# Tuning a minibinder against a Myxococcota prolyl isomerase

Our starting design is a helical minibinder of 92 residues, set against a peptidyl-prolyl cis-trans isomerase from Myxococcota.

Target: MPTCPSPRPWSLLAALLVGCVFVPPPPLPEEIAAMEAAKAARKSGRPQAPGEAGAEEGGGGGTEIAFKKGDAAPEGMTAAQVRAYAVAQGDPEAGEFTLEEALAGLPGRPDDALWVLFKTPRGVLECELEVERTPKTIANFVGLARGLRPWYDKASDAWVKRPYYDNTTFHRVIPGFMVQAGDPTGTGLGNPGYVIEDEIDPELIHDAPGVLSMANRGPNTGSAQFFITLNPTPHLDGKHTVFGHCNDAAMRLADDIALVPRDANDKPRDPELLNSVEIVRRPRVR

Starting design: MSENEEIMKGFVEFLELVFPGKLTDELKEYMLEFAKENDPEDLFDDEEFLEILEDFYEKELKDDIMTRVDSREQLKKFFENLFIYFLKRFVR

The binder's first helix lies against the target's Pro175 and Arg262. A binder loop carrying Met66 reaches the target's Phe177, Met178 and Phe227, flanked by salt bridges to Arg172 and Lys239. The fifth helix runs past the target's His235, Gly176 and Asn231.

Every structure and binding outcome here comes from computation, not experiment. Each round edits the reference, meaning the best design so far.

## The Met66 loop and the first helix

Round 1. What is the verdict on D64S? Prediction: neutral, so the reference stays.

In the binder's loop, Asp64 forms a salt bridge with the target's Arg172. Serine keeps only a backbone hydrogen bond to it. The pose shifts: the binder's Ile65 moves from the target's Arg217 to His235, while Met66 loses its hydrogen bond to His235 and gains packing on His240. These trades may offset the missing charge.

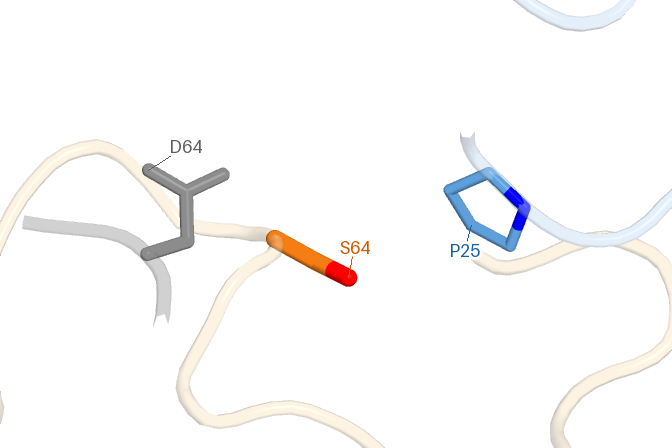
D64S near the target's Pro25, with the old side chain gray, the new one orange and target residues blue. Throughout, dashed lines are the polar contacts of just the one model drawn; some don't hold up in repeat predictions, and the text doesn't count them.

Round 2. Does L17S make binding stronger or weaker? Prediction: much weaker.

Leu17, in the first helix, packs on the target's Pro175 and hydrogen-bonds to Arg262 through the backbone. With serine, no reliable pose emerges. A small polar side chain probably cannot replace leucine against the proline ring.

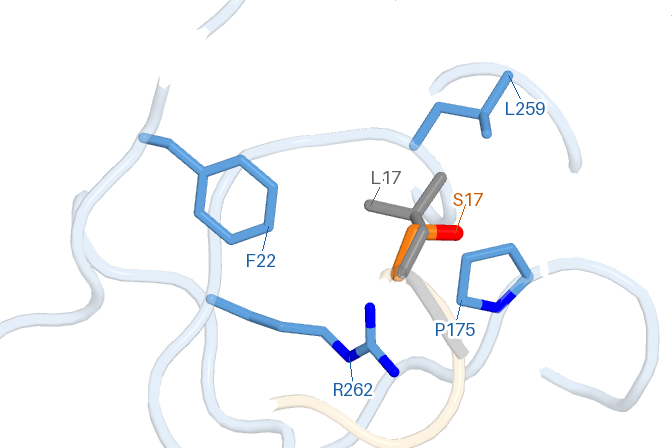
L17S with the target's Phe22, Pro175, Leu259 and Arg262.

Round 3. Could M66P weaken the interaction? Prediction: yes, severely.

The binder's Met66 nestles against the target's Phe177, Met178 and Phe227 and makes a backbone hydrogen bond to His235. The proline variant cannot be placed with confidence. Proline lacks methionine's reach and constrains the backbone, and either could matter.

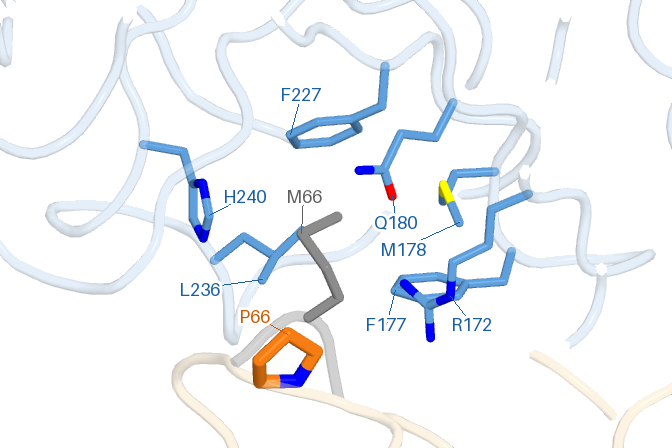
M66P among the target's Phe177, Met178, Phe227 and His240.

## The binder's tail and flanking helices

Round 4. Does the R92I variant lose affinity? Prediction: yes, a great deal.

Position 92 ends the binder, and neither arginine nor isoleucine holds a steady target contact there. Yet the pose shifts, and the binder's Leu17 comes off the target's Pro175. The effect seems indirect, with no local contact to explain it.

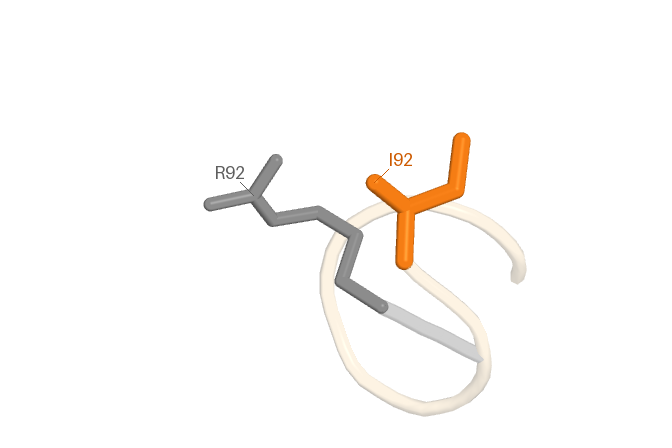
R92I, with no target residue close enough to draw.

Round 5. How does V18A fare? Prediction: strongly detrimental.

Val18, in the first helix, has a backbone hydrogen bond to the target's Arg262. Alanine could make that bond too, yet the variant finds no convincing pose. Valine's branched bulk may help seat the helix.

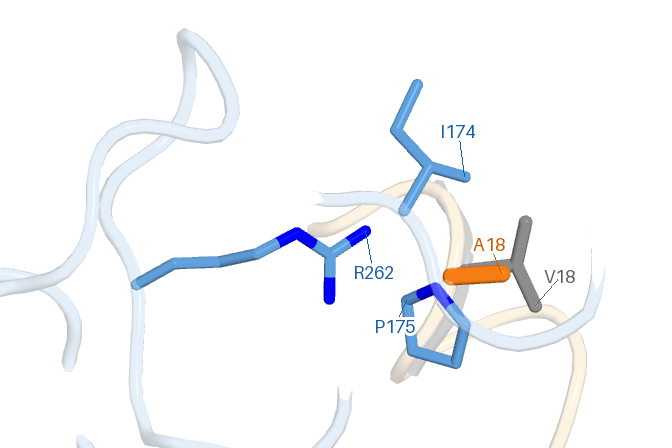
V18A beside the target's Ile174, Pro175 and Arg262.

Round 6. Stronger or weaker with R92Q? Prediction: about equal, and the reference stays.

Like arginine, glutamine at the binder's tail makes no lasting target contact, though the pose moves. Set beside round 4, this suggests that the position can spare its charge but prefers a polar residue.

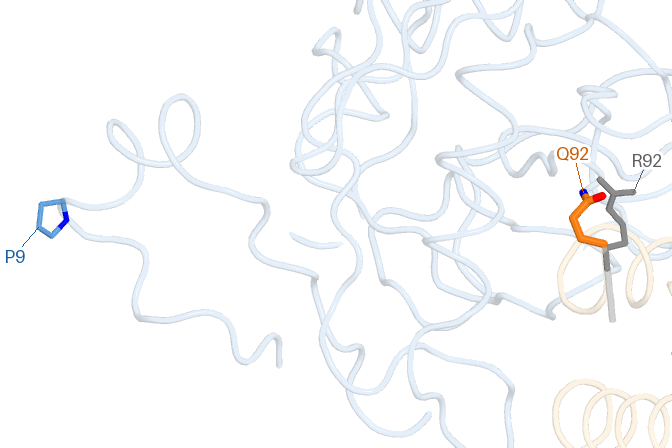
R92Q near the target's Pro9.

Round 7. Could N81I and Y85V together weaken the interaction? Prediction: yes, sharply.

Both sit in the fifth helix. Asn81 hydrogen-bonds with the target's Asn231 and the backbone of Pro232. Tyr85 packs on the target's Gly176 and Asn231 and hydrogen-bonds to Asp255. The variant has no dependable pose. Neither new side chain can hydrogen-bond, a plausible cause, but the two edits cannot be judged separately.

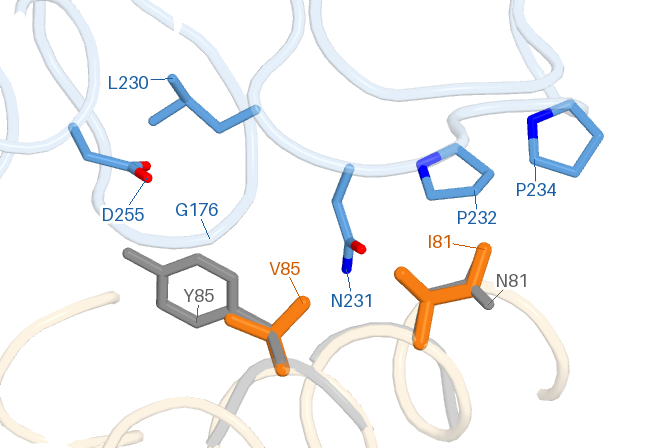
N81I and Y85V with the target's Gly176, Asn231, Pro232 and Asp255.

## Around the first helix

Round 8. Does P20I cost affinity? Prediction: no, it gains affinity, and this variant becomes the reference.

Pro20, in the loop after the first helix, only grazes the target's Arg262. In a shifted pose, isoleucine packs against both Arg262 and Ala264. Arginine has a hydrocarbon stem beneath its charged tip, which may suit a nonpolar neighbor.

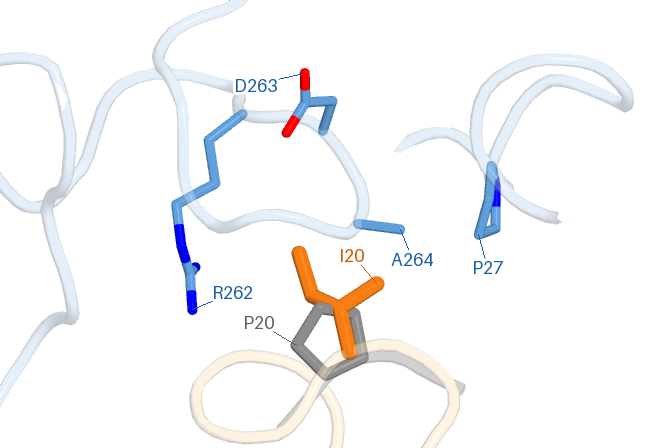
P20I with the target's Pro27, Arg262, Asp263 and Ala264.

Round 9. What is the verdict on F14L? Prediction: detrimental.

The first helix's Phe14 rests on the target's Pro175, whereas leucine makes no steady contact. The pose shifts, and the binder's Tyr85 loses its packing on the target's Asn231. Aromatic rings stack well on proline, so hydrophobicity alone may not be enough.

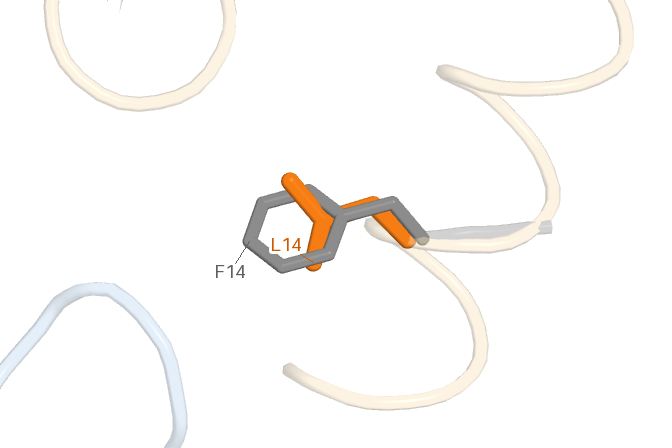
F14L, with no target residue within drawing range.

Round 10. Is binding stronger or weaker with G10S? Prediction: neither, so the edit is set aside.

Gly10, earlier in that helix, brushes the target's Leu13. Serine holds no regular contact and the pose moves, but there seems to be little here to lose.

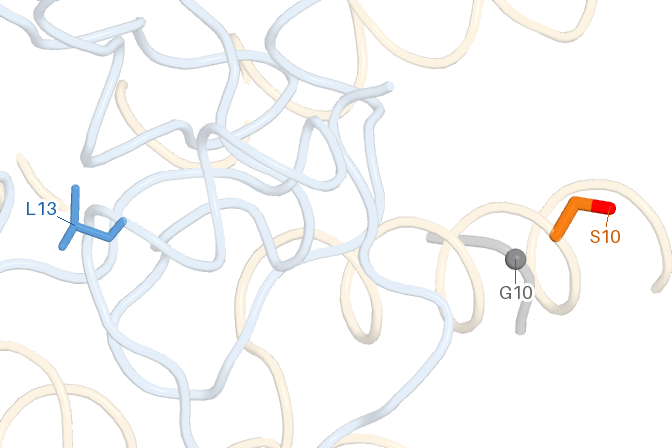
G10S near the target's Leu13.

## The surface around Phe177 and His235

Round 11. Could D25E with I65P weaken the interaction? Prediction: unlikely; the pair should strengthen it, and both join the reference.

Position 25, in the second helix, has no steady target contact with either acid. In the binder's loop, Ile65 packs on the target's Arg217, while Pro65 only skims Leu236. Contacts do not explain the gain. Proline might steady the loop beside Met66, but neither edit is tested alone.

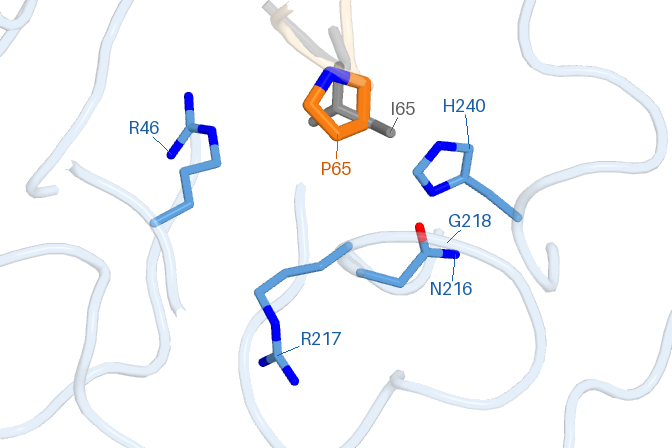
I65P with the target's Arg46, Asn216, Arg217 and His240.

Round 12. Does the T67Y variant lose affinity? Prediction: no, it gains, giving a new reference.

Threonine and tyrosine at this loop position both pack on the target's Phe177, and the binder's Arg68 now adds a backbone hydrogen bond to the target's Lys239. The larger ring may fit Phe177 better and help position the loop.

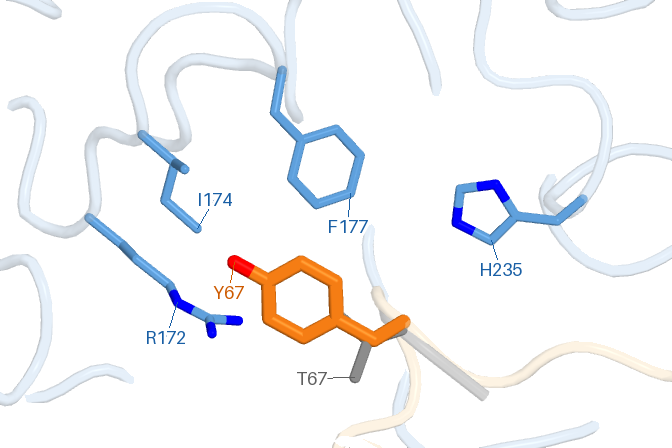
T67Y with the target's Arg172, Ile174, Phe177 and His235.

Round 13. And the verdict on Q74V? Prediction: strongly detrimental.

Gln74, in the fifth helix, packs on the target's His235. So does valine, and the binder's Val18 even gains contact with the target's Ile174. The contacts leave the drop unexplained, though a short, branched residue may suit this helix less well.

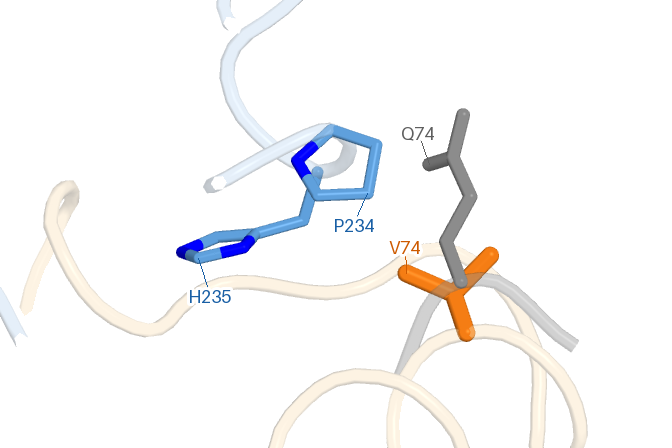
Q74V beside the target's Pro234 and His235.

Round 14. Stronger or weaker with Y67F and L82R together? Prediction: weaker.

Phe67 keeps the loop's contact with the target's Phe177 and adds Ile174, which the binder's Val18 also reaches. In the fifth helix, Leu82 packs on the target's Gly176. Arg82 retains that contact, adds Asn231 and hydrogen-bonds to the backbones of Gly176 and Pro232. Burying a charge or losing tyrosine's hydroxyl could outweigh these additions, but we cannot tell which edit is responsible.

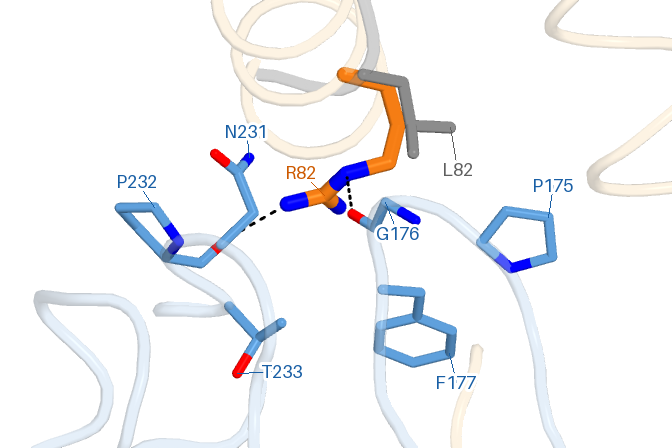
L82R with the target's Gly176, Phe177, Asn231 and Pro232.

## The rim of the interface

Round 15. Could K22H weaken the interaction? Prediction: yes, it likely does.

Lys22, in the loop after the first helix, sits near the target's similarly charged Arg42. Histidine packs on the target's Met35 instead, and the binder's Asp63 picks up the target's Lys43. Removing an apparent repulsion sounds helpful, so the contacts do not account for this result.

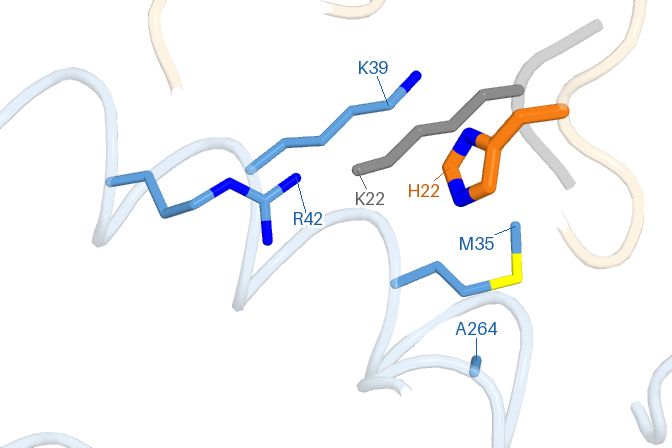
K22H with the target's Met35, Lys39, Arg42 and Ala264.

Round 16. Does E6R cost affinity? Prediction: no, it is preserved, and the reference stands.

Glu6, early in the first helix, makes glancing contact with the target's Leu16, and arginine makes no steady contact. The position is probably too peripheral for its charge to matter.

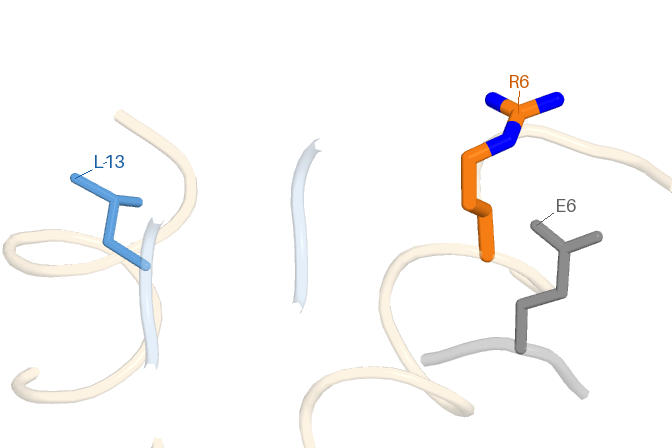
E6R near the target's Leu13.

## What this target wants

The best design carries P20I, D25E, I65P and T67Y. It has a confidently modelled interface and is predicted to bind far better than the start.

Final design: MSENEEIMKGFVEFLELVFIGKLTEELKEYMLEFAKENDPEDLFDDEEFLEILEDFYEKELKDDPMYRVDSREQLKKFFENLFIYFLKRFVR

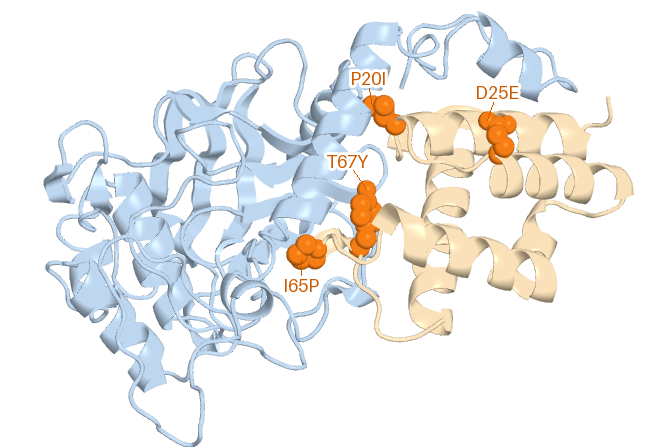
The final complex, with the target pale blue, the binder pale orange and the changed side chains as orange spheres.

The predictions favor hydrophobic bulk around the target's Pro175 and Arg262: an aromatic ring at binder position 14, leucine at 17, valine at 18 and isoleucine at 20. For the target's Phe177 patch, they favor methionine at 66 and tyrosine at 67, with Pro65 supported only alongside Glu25. In the fifth helix, they favor keeping Gln74 against the target's His235 and the hydrogen-bonding pair Asn81 and Tyr85 near Asn231.

They argue against shrinking the first helix's anchors, and against proline at 66, valine at 74, histidine at 22, isoleucine at 92 or Phe67 combined with Arg82. Binder positions 6, 10 and 64 tolerate the edits tried. Extra contacts alone are a poor guide, since several variants gain them and are still predicted to bind more weakly.